This site asks a binder to cover exposed aromatic rings while also satisfying the polar and positively charged groups around them. The surface, made of loops and a short helical stretch, belongs to a hydrolase from Methylococcales. All structures and outcomes here are model predictions, not experimental results.

Target sequence: MLFRKNTDYQLSRLLLPLVVVLFSGCASTPEPKTSAVGSYNSASPTVDYALRLQGAPYRFGKDNPQEGFDCSGFVRHVYEHQGVHLPRTVAEMADALTPVPKNQAHPGDLVFFNTTGKPFSHVGIYVKDDKFVHAPSQRTGRVSVSSLKNSYWEKRFIAVRRP

Starting minibinder, 87 residues: MVLTELGFKFTEENLKGIENFLKEVAEGDFEEMFLGLDDENGNYLEIAYDRKKGTFELWLNNELKYEVDFETMKKSYEEAYEEYLKQ

Co-folded model of the target and the binder:
Amino acid sequence: MLFRKNTDYQLSRLLLPLVVVLFSGCASTPEPKTSAVGSYNSASPTVDYALRLQGAPYRFGKDNPQEGFDCSGFVRHVYEHQGVHLPRTVAEMADALTPVPKNQAHPGDLVFFNTTGKPFSHVGIYVKDDKFVHAPSQRTGRVSVSSLKNSYWEKRFIAVRRP
Amino acid sequence: MVLTELGFKFTEENLKGIENFLKEVAEGDFEEMFLGLDDENGNYLEIAYDRKKGTFELWLNNELKYEVDFETMKKSYEEAYEEYLKQ
Repeated sequence: MLFRKNTDYQLSRLLLPLVVVLFSGCASTPEPKTSAVGSYNSASPTVDYALRLQGAPYRFGKDNPQEGFDCSGFVRHVYEHQGVHLPRTVAEMADALTPVPKNQAHPGDLVFFNTTGKPFSHVGIYVKDDKFVHAPSQRTGRVSVSSLKNSYWEKRFIAVRRP
Repeated sequence: MVLTELGFKFTEENLKGIENFLKEVAEGDFEEMFLGLDDENGNYLEIAYDRKKGTFELWLNNELKYEVDFETMKKSYEEAYEEYLKQ
């Protein structure tokens, strides 16, 4: 007896054939994952720097490129590079920053999630097009880009806050 | 078993978090998931699940300690809960 409630991972709300519709007949081959997102043109120097840190190791309790980053250590480091000093923990960042409606997120805004059962336990930096960059976990192991439309992150989303 | 061998001091809140995580693995369809826990001694435990491999990884203080299947993880949770109740 398997605990399969639904064999369909992505509810078919997203029709893969319609990806081609984004550009009628202009579908491109999937590119390697390596640096595709890092080539985004961003209007934000904060986001530009954050994207340059992709591949930096995840390490709990760390906040620098040499040793690695946890989620809030990454965000704090990126903003410190821009001359903005944020608190060290996710909860403190959330408490200190101005709420923003989800549909008004701008590049550089912070996106917050519940990954532990406690609210405000994970944080990343909004890039654009529902993408954010973060130091996600030991398992993932590195700073990377994820999507707010991914069902895992969508289910855990809490808030957007602006530094 | 693996959870009780970590030297991590579980609270009831931690154990409820693990129980909910196991239910989400069993009942859901996410390909990769993780849960982060801390204890009063400053330890950090990440429990990560990879559905393609069908295994949990237990990371303690940035070090991979165990990789186990669902049945082992479930039994280990039950053991950890029983040990908590004996306190």

Each candidate makes swaps in the reference, the best binder so far, and is compared with it.

## Candidate 1: F30Y+N62H

In the binder's loops, F30 rests against target S151 and Y152, while N62 contacts target R59 and F60 and hydrogen-bonds to the F60 backbone and Q138. Does F30Y+N62H make the binder stickier?

No, it is predicted to be far less sticky. No reliable bound arrangement emerges, and neither swap can be blamed alone.

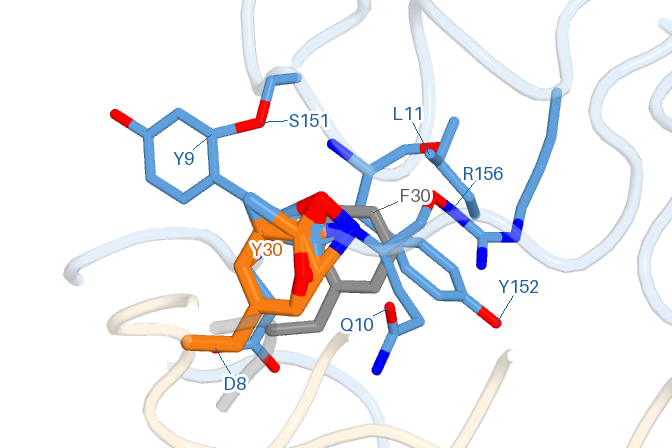
F30Y, with the old side chain gray, the new one orange, and target residues including S151, Y152 and R156 blue. Here and below, any dashes link polar atoms that lie close in one sampled model; only those that persist from model to model count as bonds in the text.

## Candidate 2: G17A+D29E

Binder G17, in helix 2, and D29, in a loop, have no lasting target contact. Would binding be better or worse after G17A+D29E?

Better, by prediction, and this becomes the reference. A17 grazes target T116 and E29 grazes target S151. Alanine may also steady the helix, though either swap could be responsible.

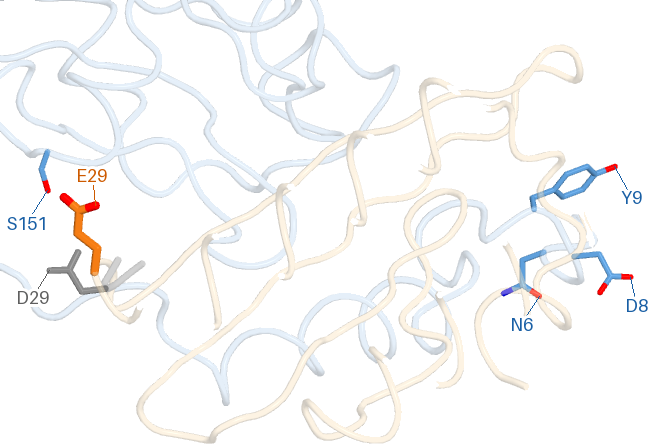
D29E with target N6, D8, Y9 and S151.

## Candidate 3: W59L

Binder W59, on strand 3, lies against target Q138. How is binding affected by W59L?

Negatively, with a large predicted loss. Leucine still reaches Q138, but binder N62 loses its hydrogen bond to that residue. The broad indole ring may hold the glutamine in position.

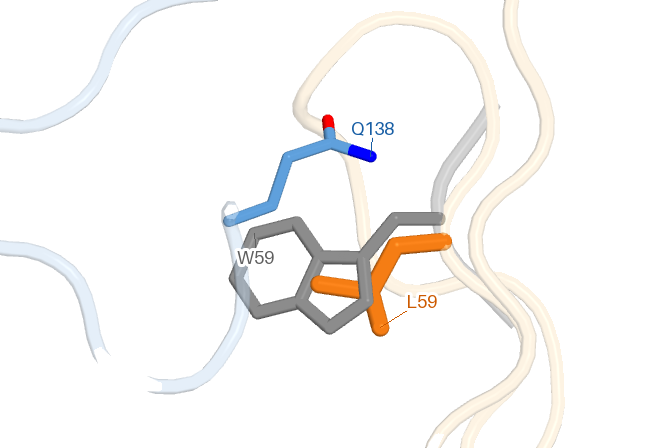
W59L beside target Q138.

## Candidate 4: D38E

Binder D38, on strand 1, makes no persistent target contact. Does D38E make the binder stickier?

Yes, it is predicted to be stickier, and the swap is kept. Glutamate extends the same charge further but finds no steady partner either, so the contacts leave the gain unexplained.

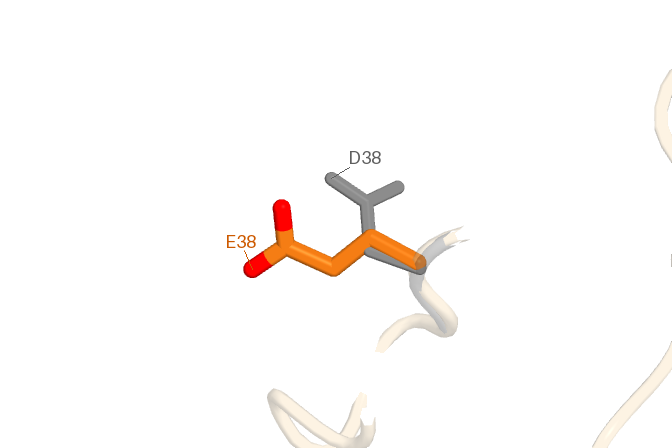
D38E, with the old binder overlaid on the new pose and no target residue near enough to draw.

## Candidate 5: L35H+Y44M

Binder L35, on strand 1, meets target T116, and Y44, on strand 2, meets target F60. Would binding be better or worse after L35H+Y44M?

Much worse, the prediction says. Both contacts persist and H35 adds hydrogen bonds to the backbone of target T115 and T116, but the binder shifts. The new bonds may not repay a poorer nonpolar fit at either position.

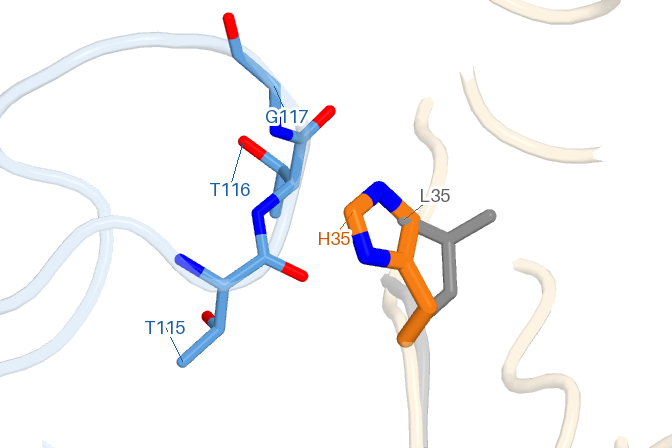
L35H with target T115, T116 and G117.

## Candidate 6: L37Y

Binder L37, on strand 1, only brushes target T116. How is binding affected by L37Y?

Negatively, and the computed drop is large. Tyrosine presses against T116 and hydrogen-bonds to its backbone, but the binder moves and its G36 loses a backbone hydrogen bond with target T115. The bulky ring probably pries the strand out of alignment.

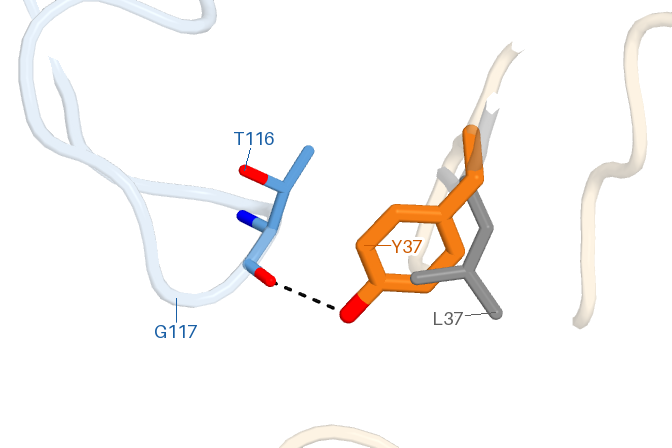
L37Y with target T116 and G117.

## Candidate 7: E27S+F30Y

Binder E27, in helix 2, lightly contacts target K155, while loop residue F30 lies against target S151, Y152 and K155. Does E27S+F30Y make the binder stickier?

No, it is modelled as less sticky. The pose shifts, and Y30 keeps S151 and Y152, but neither position retains K155. Removing a negative charge near that lysine, adding a hydroxyl to the ring, or both could be responsible.

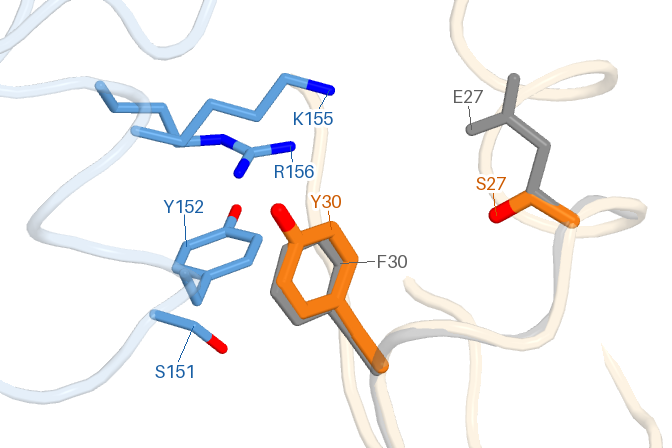
E27S+F30Y with target S151, Y152, K155 and R156, the old binder overlaid on the new pose.

## Candidate 8: E27P+N62E

The binder's helical E27 skims target K155, and its loop residue N62 engages target R59, F60 and Q138. Would binding be better or worse after E27P+N62E?

Far worse, by prediction, with no dependable placement on the target. Proline may disrupt the helix, and glutamate's side chain cannot donate hydrogen bonds as asparagine's does. The two effects cannot be separated here.

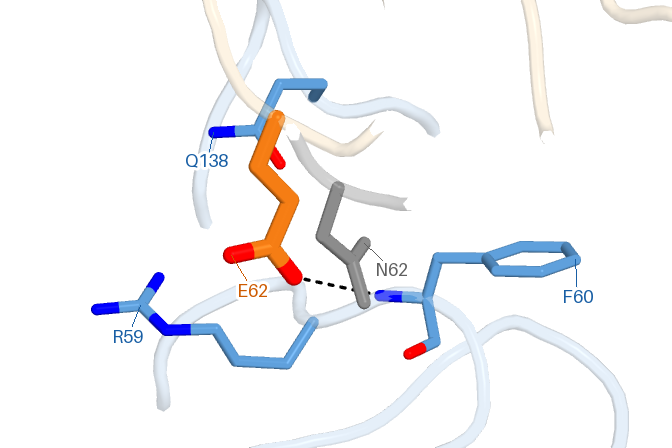
N62E with target R59, F60 and Q138.

## Candidate 9: G28S

Binder G28 sits in a loop without a regular target partner. How is binding affected by G28S?

Positively, according to the prediction, and G28S joins the reference. The pose shifts, but serine gains no stable contact that explains the result. It might restrict a flexible loop.

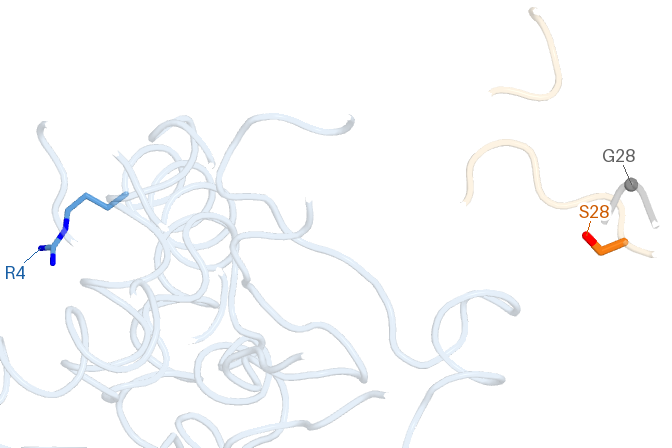
G28S with target R4.

## Candidate 10: Y44M

On strand 2, binder Y44 leans on target F60. Does Y44M alone make the binder stickier?

No, it is expected to be much less sticky. Methionine still touches F60, but a flexible chain probably substitutes poorly for a flat aromatic face. This swap could therefore account for candidate 5, leaving the effect of L35H unknown.

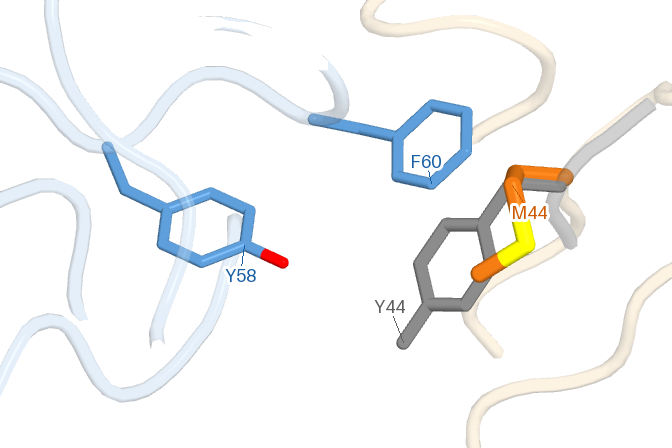
Y44M with target Y58 and F60.

## Candidate 11: F30I+E63D

The binder's loop residue F30 covers target S151 and Y152, while E63, on strand 4, has no sustained contact. Would binding be better or worse after F30I+E63D?

Better, as computed, and both swaps carry forward. I30 keeps the same partners, D63 has none, and binder E57 and W59 now settle against target R139. A smaller side chain at position 30 may improve the seating, but its share is not isolated.

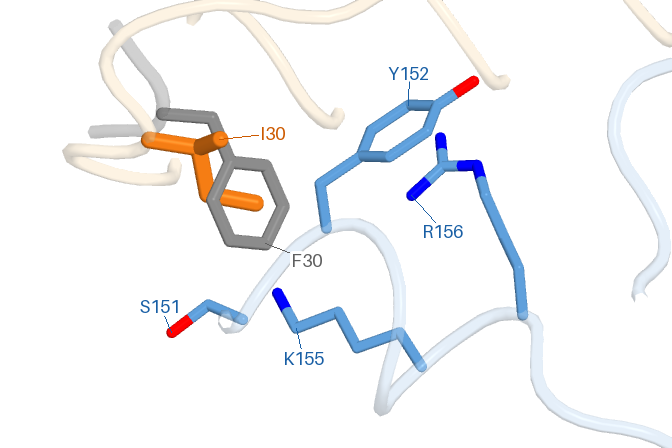
F30I with target S151, Y152, K155 and R156.

## Candidate 12: E32A

Binder E32, on strand 1, makes only glancing contact with target Y152. How is binding affected by E32A?

Very negatively, in the prediction. The binder docks differently, with A32 against target S144 and forming backbone hydrogen bonds to target Q54 and V145. Glutamate may discourage this other arrangement, since its own light contact hardly explains the loss.

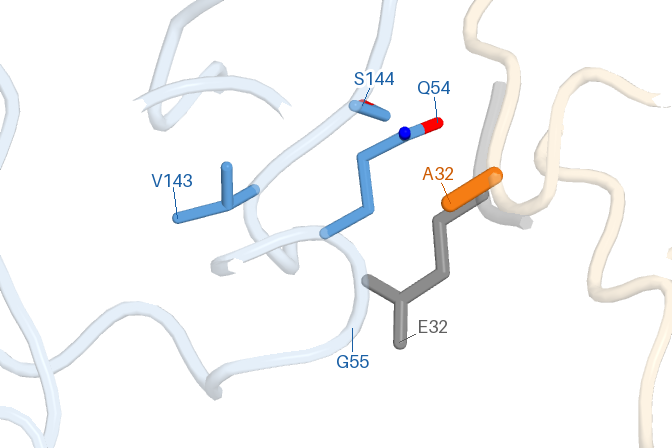
E32A with target Q54, G55, V143 and S144, the old binder overlaid on the new pose.

## Candidate 13: F34A

Binder F34, on strand 1, nestles among target T115, S137, Y152 and W153, and its backbone hydrogen-bonds to Y152. Does F34A make the binder stickier?

No, predicted stickiness falls sharply. The backbone bond survives, but the side-chain contacts vanish and the binder shifts. A methyl group presumably leaves the pocket unfilled.

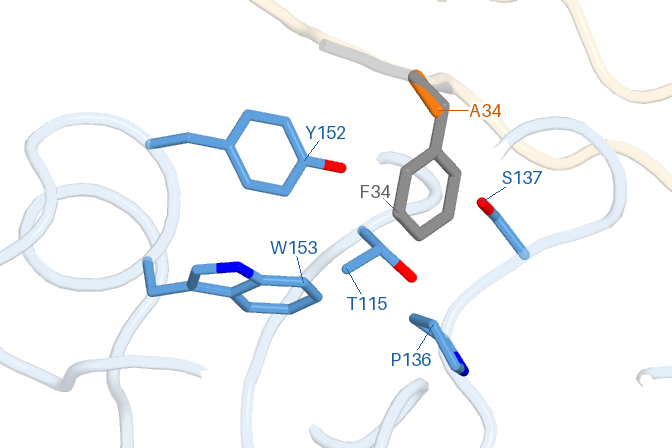
F34A with target T115, S137, Y152 and W153.

## Candidate 14: E32R+E46D

On strand 1, binder E32 brushes target Y152. On strand 2, E46 lies along target S137 and Q138 and hydrogen-bonds to the backbone of target Q138 and R139. Would binding be better or worse after E32R+E46D?

Far worse, as modelled, and no convincing complex appears. Arginine may be repelled by this positive surface, aspartate may be too short to reach the backbone, or both.

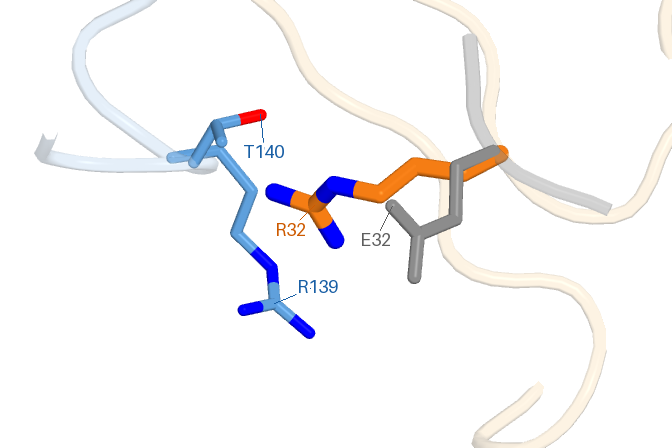
E32R with target R139 and T140, the variant overlaid on the reference pose.

## Candidate 15: F34E

From strand 1, binder F34 fills the space between target T115, S137, Y152 and W153. How is binding affected by F34E?

Negatively, by prediction, though less severely than with alanine. E34 keeps the backbone bond to Y152 and adds a hydrogen bond to S137, while binder E13 gains contact with target K118. These may partly offset the ring's lost contacts.

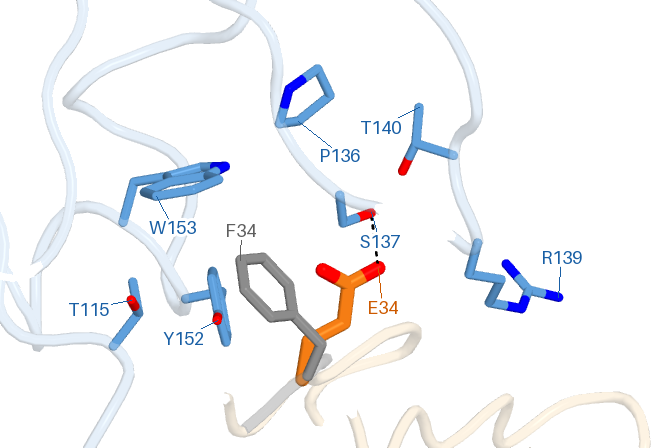
F34E with target T115, S137, Y152 and W153.

## Candidate 16: K53T

The binder's loop residue K53 holds a positive charge near target R139, also positive. Does K53T make the binder stickier?

No, it is predicted to be about equally sticky, so the reference keeps lysine. Threonine removes the like-charge pairing and makes no lasting contact. Water or nearby acidic residues may already soften the repulsion.

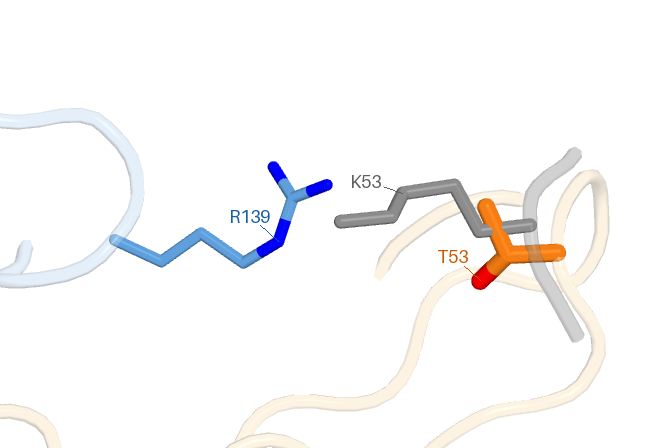
K53T beside target R139.

## Candidate 17: L37Q+N62V

On strand 1, binder L37 skims target T116, while loop residue N62 contacts target R59 and F60 and hydrogen-bonds to the F60 backbone. Would binding be better or worse after L37Q+N62V?

Worse, the prediction suggests. Q37 gains a hydrogen bond to the target's T116 backbone, but V62 only grazes target R59 and Q138. Losing asparagine's contacts may outweigh the new bond, though neither swap is tested alone.

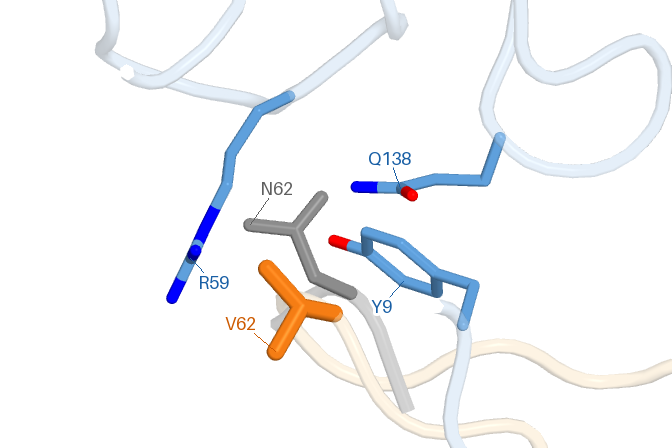
N62V with target Y9, R59 and Q138, the old binder overlaid on the new pose.

## Candidate 18: W59N+N62L

On strand 3, binder W59 spans target Q138 and R139, while loop residue N62 meets target R59 and F60. How is binding affected by W59N+N62L?

Negatively, by a wide computed margin, with no trustworthy bound structure. The pair removes both a broad ring and a hydrogen-bonding amide from their positions, and either loss could matter.

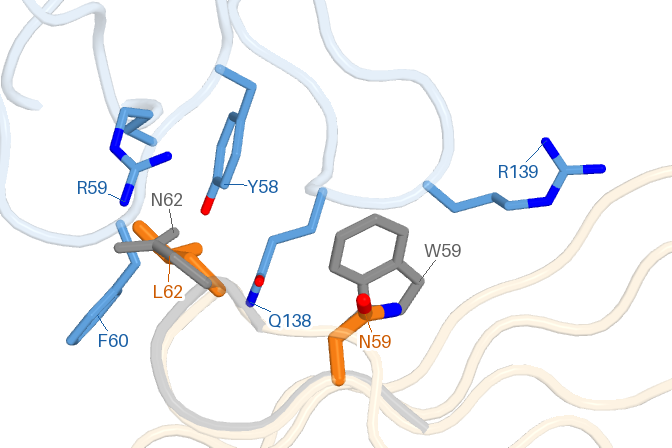
W59N+N62L with target R59, F60, Q138 and R139, the variant overlaid on the reference pose.

## What the predictions favor

The best design is candidate 11, carrying G17A+G28S+D29E+F30I+D38E+E63D. It is predicted to bind far better than the start, with a confidently modelled interface.

Final sequence: MVLTELGFKFTEENLKAIENFLKEVAESEIEEMFLGLEDENGNYLEIAYDRKKGTFELWLNNDLKYEVDFETMKKSYEEAYEEYLKQ

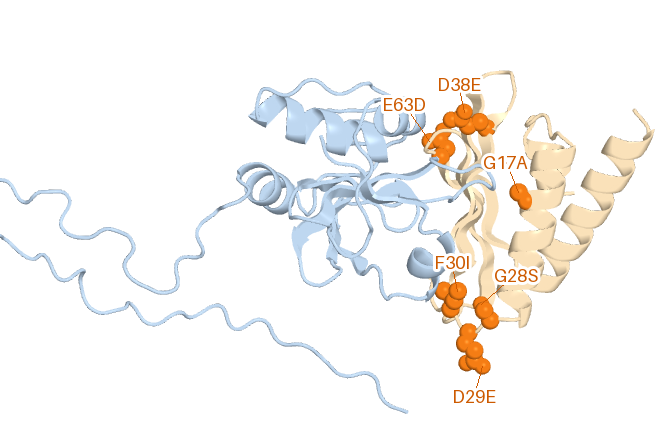
The final complex, with the target pale blue, the binder pale orange and side chains that differ from the start as orange spheres.

The predictions favor three aromatic anchors on the binder, each supported by a single swap: F34 among target T115, S137, Y152 and W153, Y44 against target F60, and W59 across target Q138 and R139. The binder's nonpolar I30, M33 and L35 extend this coverage.

Polar contacts surround the anchors, though their individual worth is less certain. Binder G36 pairs with the backbone of target T115, and the carboxylate of binder E46 and amide of N62 hydrogen-bond to target loop backbones. Acidic binder residues meet the positive charges, E24 facing target K155 and R156, and D50 and E57 facing target R139.

The predicted gains come from modest swaps at or beyond the interface's edge. The predictions argue against replacing the anchors with smaller or charged side chains, crowding binder position 37 with a ring, or trimming binder E32 to alanine. Every pair that replaces binder N62 also fares worse. They favor preserving the existing fit over disturbing it for an extra hydrogen bond.